# Side-chain recognition between a minibinder and a DUF2147 protein

The target is a DUF2147 domain-containing protein from Alphaproteobacteria.

Target sequence: MKISLLRSSVAIAGLLAFTVTASAASPFGTWKRPDGSTAKVSDCGGKMCGVVTSGKKSGFKMFKGIPKTGANTWAGDMWHPKMGSWMTFNGTVKLSGNQLSVKGCAIGKSMCDSETWTR

Starting minibinder: MKLKFEFPRDAKSNAELRREIKRQIHEAYEQIVRAAPALRDEAEEKKEQAIYFVDRVFAKLGPDPNFTIAEFAHAMARKALMALVRKVDRLNQ

Here is the predicted structure of the unmutated complex.
């Protein structure tokens, strides 16, 4: 009887919705940057580390352990691949769904630049 | 070596500041490569970094000259150049 199988289908649909929701909660994993390169964001001693994983700047460490400062927010020193390791920015990273907002400021809040990473 | 890298105090706009600072960066890196050809690849990378930095700093400014921001950008570019100048001096001993 076709009707009895519909209850089984509803249960399967519920499990699929649960699976999708669980995967969107973490900032960790691989992200696509606006320039087409990728970066891996990882948990490093309870903090956030980020490293470029493709392109000419593969291996460049953009964050080296920035602490969580709020719900879905991390802040600390960061570096930009195109400016090298000599220029330290005051950085803020914010997670929103499948977007990671990465903002760096050179002179307090007055010289800021940002990019959005996606997955 | 001695690096000619003086802030352009007579500039009348951010466009002039941006253009002159970038011109000085290009000339400084040409001088570095002439003095130490073995550093050419590193010098080119540092030049690209400095040019990108200056362009990003000025991209958000209006036309009226902002000497505080421009002096900061110039000083940071000079800091990057001086790291290479020290390498030139070591190689040419």
């Amino acid at each position: 009887m076709k009707i009895s199988l519909l209850r089984s289908s509803v249960a399967i649909a519920g499990l699929l919705a649960f699976t999708v929701t669980a995967s969107a909660a973490s900032p960790f994993g691989t992200w696509k940057r606006p320039d087409g390169s990728t970066a891996k964001v990882s948990d490093c001693g309870g903090k956030m580390c980020g490293v470029v994983t493709s392109g000419k700047k593969s291996g460049f460490k953009m964050f080296k352990g920035i602490p969580k400062t709020g719900a879905n927010t991390w802040a600390g020193d960061m570096w930009h691949p195109k400016m090298g390791s000599w220029m330290t920015f005051n950085g803020t990273v914010k997670l929103s769904g499948n977007q990671l907002s990465v903002k760096g400021c050179a002179i307090g809040k007055s010289m800021c630049d940002s990019e959005t990473w996606t997955r | 070596m001695k690096l000619k890298f003086e802030f352009p105090r007579d500039a009348k706009s951010n466009a002039e500041l941006r253009r002159e600072i970038k011109r000085q960066i290009h000339e400084a890196y040409e001088q570095i490569v002439r003095a130490a050809p073995a550093l050419r690849d590193e010098a080119e990378e540092k030049k690209e970094q400095a040019i990108y930095f200056v362009d990003r700093v000025f991209a958000k400014l209006g036309p009226d000259p902002n000497f505080t921001i421009a002096e900061f950008a110039h000083a940071m570019a000079r800091k990057a150049l001086m790291a290479l100048v020290r390498k030139v001096d070591r190689l040419n001993q």

Every structure and outcome here is predicted, and none rests on measurement.

## 1. Met76 to Ile

In the starting design, the first lead, Met76 on binder helix 3 lies against target Trp86 and Met87. With Ile there, the mutant underperforms in silico and is set aside. No reliable binding arrangement emerges; a shorter, β-branched side chain may fit this patch poorly.

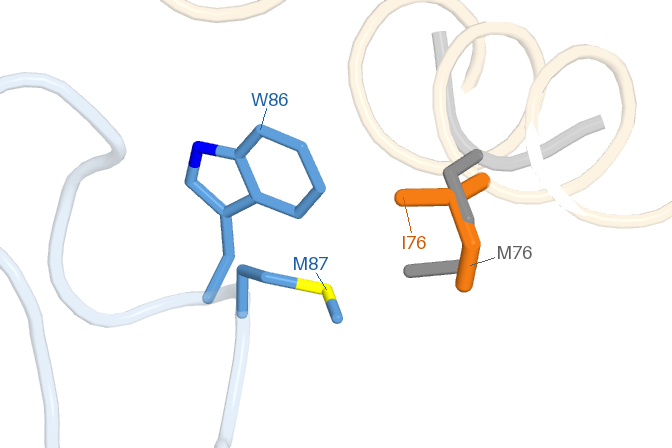
Met76 to Ile, with the old side chain gray, the new one orange, and target Trp86 and Met87 blue. Only one of the repeated predictions is pictured each time, with dashes for its possible hydrogen bonds; the text goes by what most predictions agree on, which may be fewer bonds.

## 2. Glu30 to Asp and Phe58 to Met

Neither Glu30 on binder helix 1 nor Phe58 on helix 2 consistently touches the target. The mutant is a poorer predicted binder than the current lead, and its placement is uncertain. Interface contacts do not explain the loss.

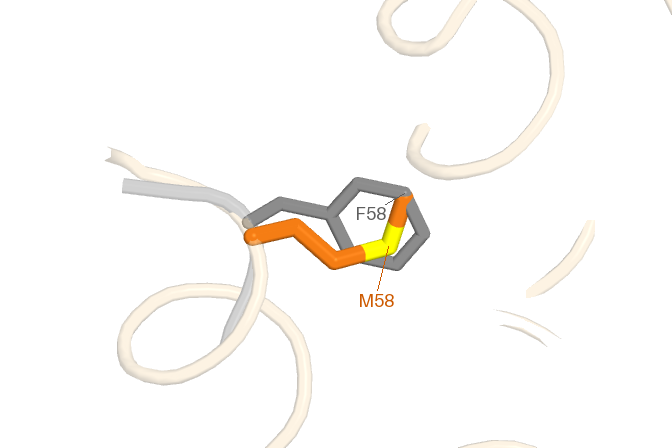
Phe58 to Met, overlaid on the earlier pose, with no target residue near enough to draw.

## 3. Lys60 to His

Lys60, on binder helix 2, only grazes target Cys112 and Asp113. Predicted binding is about the same with His, and Lys stays. The histidine makes no lasting contact, but there is probably little to lose here.

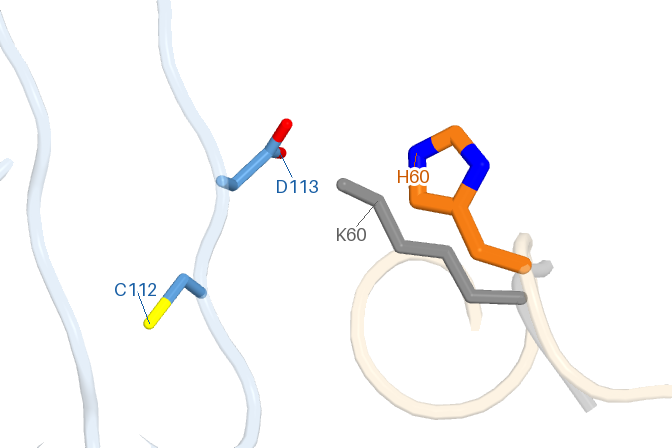
Lys60 to His beside target Cys112 and Asp113.

## 4. Ala80 to Pro

Ala80, on binder helix 3, rests against target Trp86. The Pro mutant outperforms the starting design in silico and becomes the current lead. Proline keeps that contact, and binder Phe53 now reaches the same tryptophan. Although proline usually disturbs helices, a local adjustment may here improve packing around the indole ring.

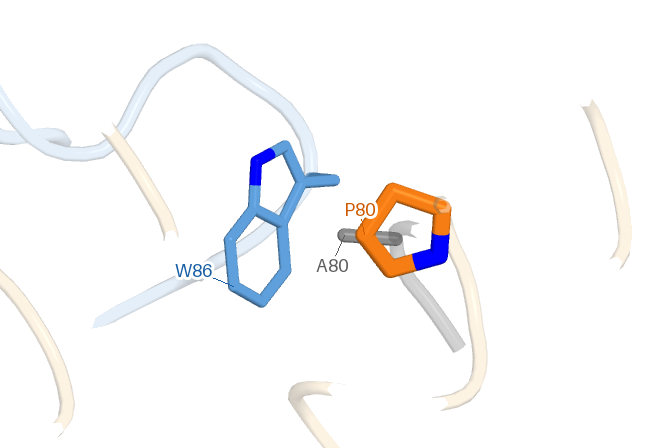
Ala80 to Pro next to target Trp86.

## 5. Gln49 to Tyr

From binder helix 2, Gln49 touches target Met83 and hydrogen-bonds to target Trp86. The Tyr mutant is predicted to bind far more weakly than the current lead. It cannot be placed with confidence, perhaps because a bulky, rigid ring cannot reproduce the fit of glutamine's flexible amide.

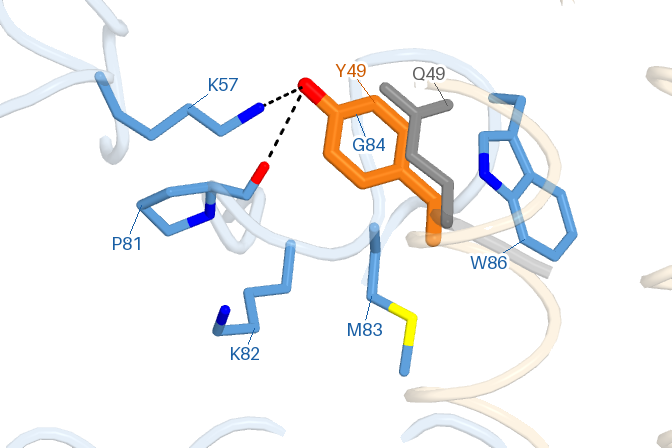
Gln49 to Tyr among target Lys57, Lys82, Met83 and Trp86.

## 6. Arg56 to Asn and Phe72 to Met

Arg56, on binder helix 2, lies along target Met83 and forms a salt bridge with Asp113. Phe72, on helix 3, covers target Ala106, Ile107 and Met111. Replacing both gives a far poorer predicted binder, with no dependable pose. Short, neutral Asn cannot keep the salt bridge, though losing the aromatic ring may also matter.

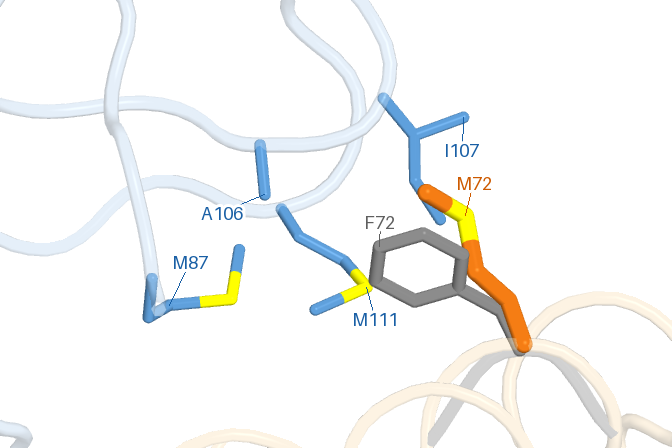
Phe72 to Met, overlaid on the earlier pose, with target Met87, Ala106, Ile107 and Met111.

## 7. Phe53 to Tyr and Arg56 to Lys

Phe53, on binder helix 2, nestles among target Met83, Trp86 and Met87, while binder Arg56 pairs with target Asp113. In silico, the mutant underperforms the current lead by a wide margin. Its binding geometry is unresolved. Burying a hydroxyl among nonpolar groups, shortening the cation's reach, or both could be responsible.

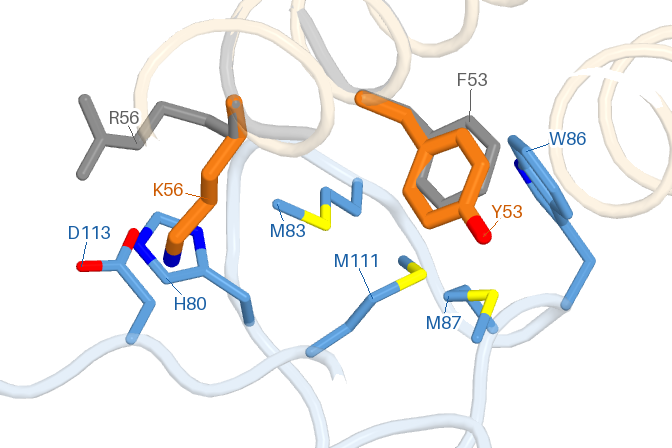
Phe53 to Tyr and Arg56 to Lys, overlaid on the earlier pose, near target Met83, Trp86, Met87 and Asp113.

## 8. Gln49 to Asp and Met76 to Arg

Binder Gln49 hydrogen-bonds to target Trp86, and binder Met76 contacts target Trp86 and Met87. With both charged, the mutant is predicted to bind far more weakly. Asp49 trades the hydrogen bond for a salt bridge to target Lys57, Arg76 keeps only the tryptophan contact, and binder Pro80 loses its own. The new charge pairing apparently cannot repay the disrupted packing.

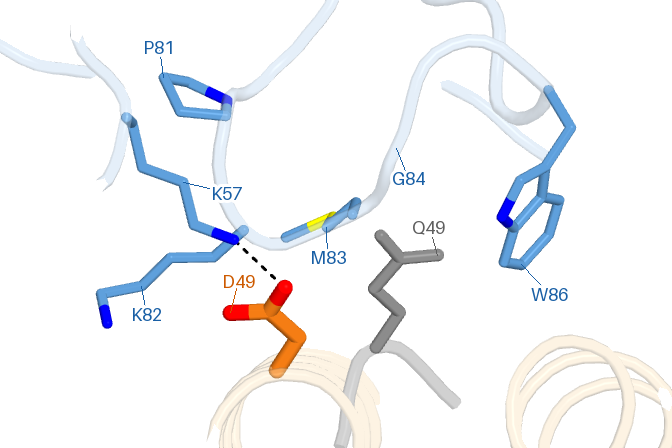
Gln49 to Asp with target Lys57, Lys82, Met83 and Trp86.

## 9. Gln49 to Asn and Arg56 to Leu

Binder Gln49 and Arg56 supply polar links to target Trp86 and Asp113, respectively. This mutant is a poorer predicted binder than the current lead. The binder shifts, bringing Asn49 against target Lys82 and Leu56 against target Phe89, Met111 and Cys112. Both original links and several helix 3 contacts disappear, which probably outweighs the gains.

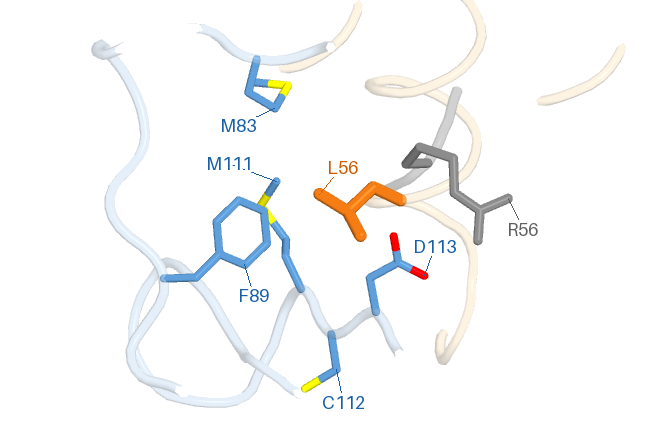
Arg56 to Leu amid target Met83, Phe89, Met111, Cys112 and Asp113.

## 10. Gln49 to Asp and Val57 to Trp

On binder helix 2, Gln49 meets target Met83 and Trp86, and Val57 touches target Met111. The mutant roughly matches the current lead in silico and is not adopted. In a shifted pose, Asp49 forms salt bridges with target Lys57 and Lys82, while Trp57 spans target Phe89 and Met111. These contacts may offset the missing hydrogen bond.

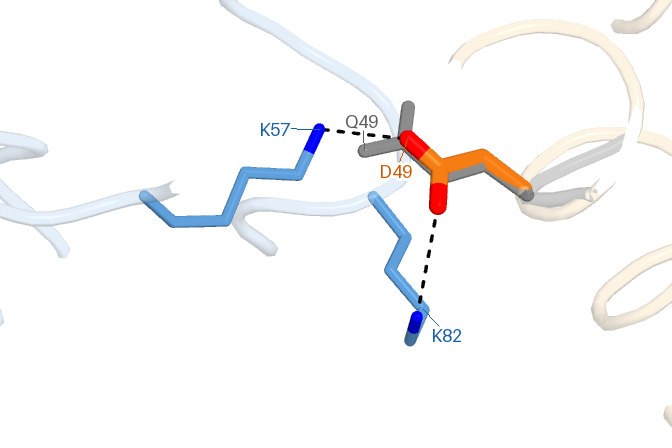
Gln49 to Asp near target Lys57 and Lys82, with the old binder overlaid on the new pose.

## 11. Phe72 to Arg and Met76 to Leu

On binder helix 3, Phe72 contacts target Ala106, Ile107 and Met111, and Met76 contacts target Trp86 and Met87. The mutant is predicted to bind far more tightly and becomes the current lead. Both new residues touch target Ile107, and Leu76 also retains Met87. The contacts alone do not explain so large a gain. Leucine's helix preference or arginine's tolerance of solvent may help, but neither mutation is tested alone.

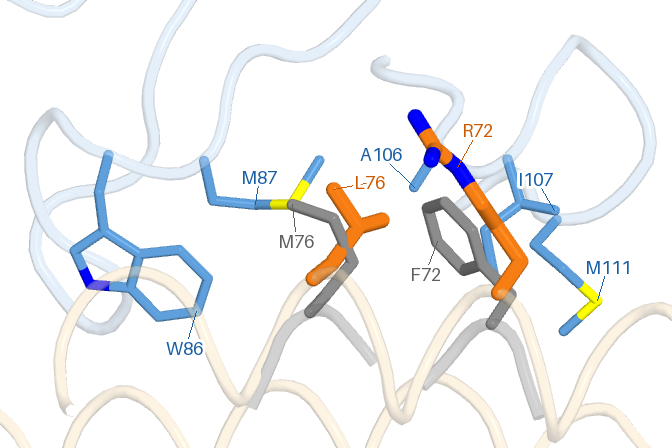
Phe72 to Arg and Met76 to Leu with target Trp86, Met87, Ala106, Ile107 and Met111.

## 12. Lys46 to Gln and Phe53 to Ser

Lys46, on binder helix 2, skims target Trp86, whereas Phe53 presses against target Met83, Trp86 and Met87. The mutant underperforms the current lead in silico. Gln46 remains marginal, Ser53 scarcely reaches the patch, and binder Gln49 loses its hydrogen bond. Removal of the phenyl ring is the likelier cause.

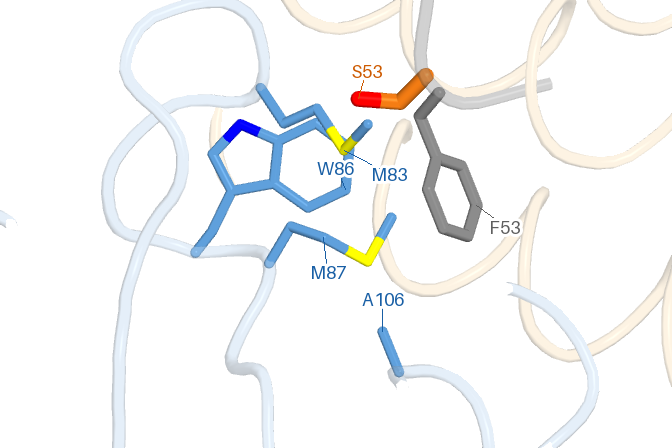
Phe53 to Ser facing target Met83, Trp86, Met87 and Ala106.

## 13. Lys60 to His

In the current lead, Lys60 now hydrogen-bonds to the backbone of target Cys112 and forms a salt bridge with Asp113. Substituting His leaves predicted binding essentially unchanged, so Lys remains. Histidine keeps the backbone bond, hydrogen-bonds to target Asp113 and touches Met111, plausibly an even exchange.

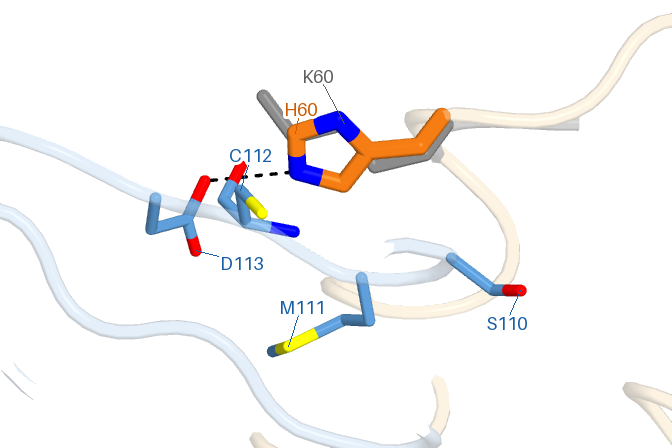
Lys60 to His alongside target Ser110, Met111, Cys112 and Asp113.

## 14. Glu45 to Asp and Ala77 to Glu

Glu45, on binder helix 2, forms a salt bridge with target Lys57, and Ala77, on helix 3, brushes target Trp86. Together the mutations yield a poorer predicted binder. Asp45 preserves the bridge and Glu77 finds no steady partner, so the contacts offer no clear cause. Aspartate's low helix propensity might contribute.

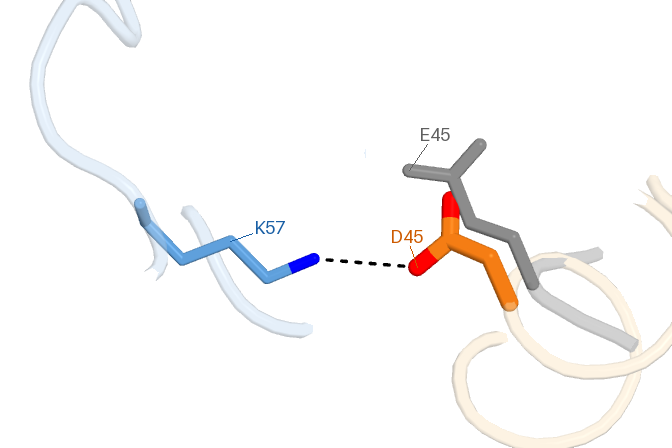
Glu45 to Asp opposite target Lys57.

## 15. Arg56 to Trp and Arg72 to Lys

Binder Arg56 engages target Met83 and Asp113, while binder Arg72 leans on target Ile107. The mutant is a better predicted binder and takes over as the current lead. Trp56 spreads across target Met83, Phe89, Ala106, Met111, Cys112 and Asp113, replacing the salt bridge with a hydrogen bond. Lys72 keeps its predecessor's contact. The indole's broad packing probably explains the gain, although its effect is not isolated.

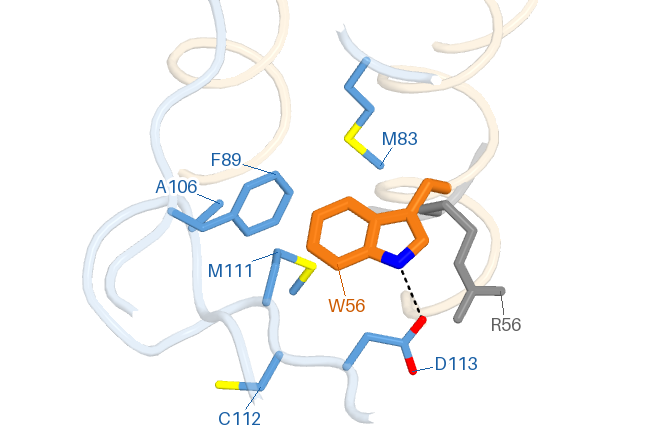
Arg56 to Trp among target Met83, Phe89, Ala106, Met111, Cys112 and Asp113.

## 16. Ala50 to Gly

Ala50, on binder helix 2, makes only glancing contact with target Trp86. The Gly mutant performs on a par with the current lead in silico and is not kept. Glycine is similarly peripheral, and binder Lys46 settles against the tryptophan. The methyl group seems to add little.

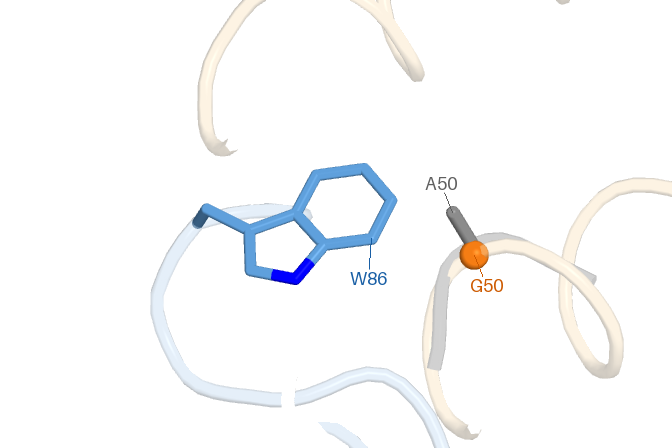
Ala50 to Gly near target Trp86.

## 17. Gln49 to Ile and Trp56 to Ile

Binder Gln49 and Trp56 combine packing with hydrogen bonds to target Trp86 and Asp113, respectively. With Ile at both positions, the mutant is predicted to bind far more weakly. No trustworthy pose results. Isoleucine's side chain cannot hydrogen-bond and covers less surface than an indole, so both sites probably suffer.

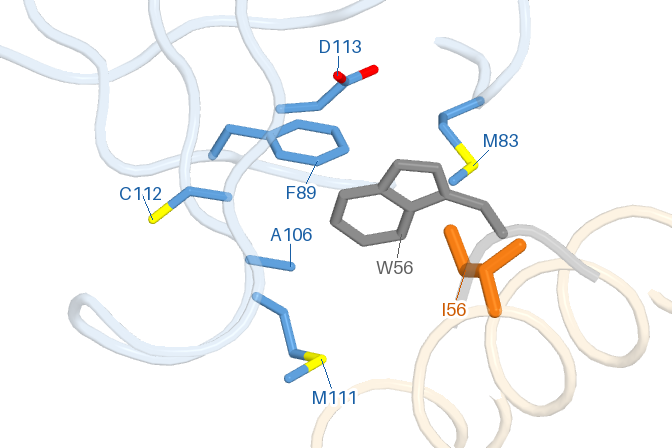
Trp56 to Ile with target Met83, Phe89, Ala106, Met111, Cys112 and Asp113.

## 18. Phe53 to Lys and Lys72 to Leu

Binder Phe53 sits against target Met83, Trp86 and Met87, and binder Lys72 against target Ile107. The mutant greatly underperforms the current lead in silico. Lys53 reaches both methionines but misses the tryptophan, binder Gln49 loses its hydrogen bond, and Leu72 hardly meets the isoleucine. A charge in the nonpolar patch is a plausible cause.

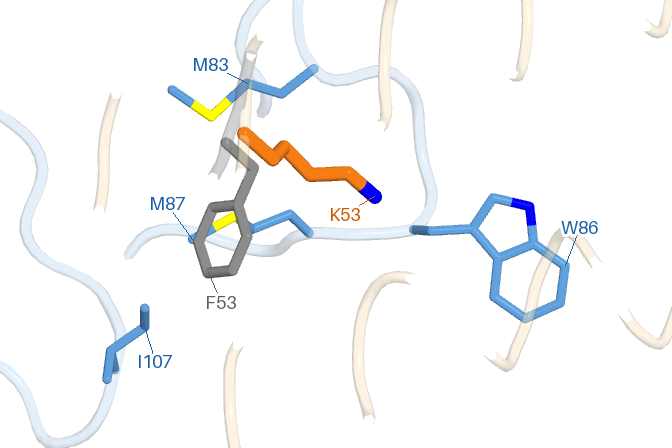
Phe53 to Lys beside target Met83, Trp86, Met87 and Ile107.

## 19. Tyr52 to Phe

Tyr52, on binder helix 2, lies across target Lys82 and Met83. The Phe mutant is predicted to bind about as tightly as the current lead, which is retained. Both contacts persist, suggesting that the hydroxyl is dispensable.

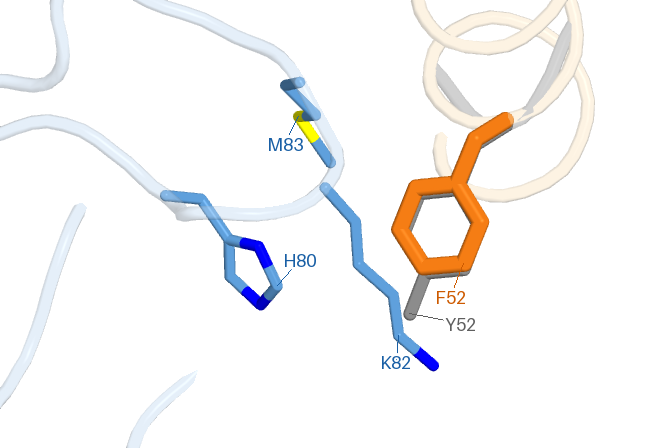
Tyr52 to Phe near target His80, Lys82 and Met83.

## What the target wants from a binder

The best design is mutant 15, a far better predicted binder than the start. Its net mutations are Arg56 to Trp, Phe72 to Lys, Met76 to Leu and Ala80 to Pro, and its interface is modelled with confidence.

Final sequence: MKLKFEFPRDAKSNAELRREIKRQIHEAYEQIVRAAPALRDEAEEKKEQAIYFVDWVFAKLGPDPNFTIAEKAHALARKPLMALVRKVDRLNQ

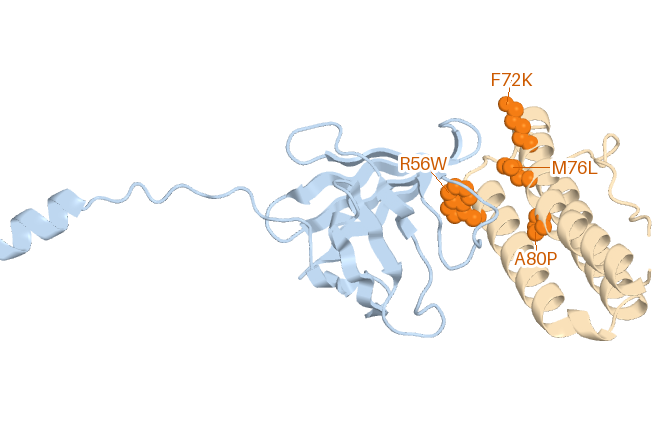
The final complex, with the target pale blue, the binder pale orange and side chains that differ from the start as orange spheres.

The predictions favor broad nonpolar packing from binder helix 2, supported by well-placed hydrogen bonds. Phe53 suits target Met83, Trp86 and Met87, while binder Gln49 hydrogen-bonds to the tryptophan. Binder Trp56 covers the surface around target Phe89 and Met111 and bonds to Asp113. Position 52 accepts Tyr or Phe, and position 60 Lys or His.

On helix 3, the favored combination is Lys or Arg at 72 against target Ile107, Leu76 against target Met87, and Pro80 against target Trp86. Only the proline's benefit is shown in isolation.

The predictions disfavor Tyr at 49 and Ile at 76. Paired mutations also argue, less directly, against small, polar or charged replacements for Phe53 and against shorter side chains at 56. Extra salt bridges to the target's lysines bring no net predicted gain in the mutants that give up contacts around its Trp86.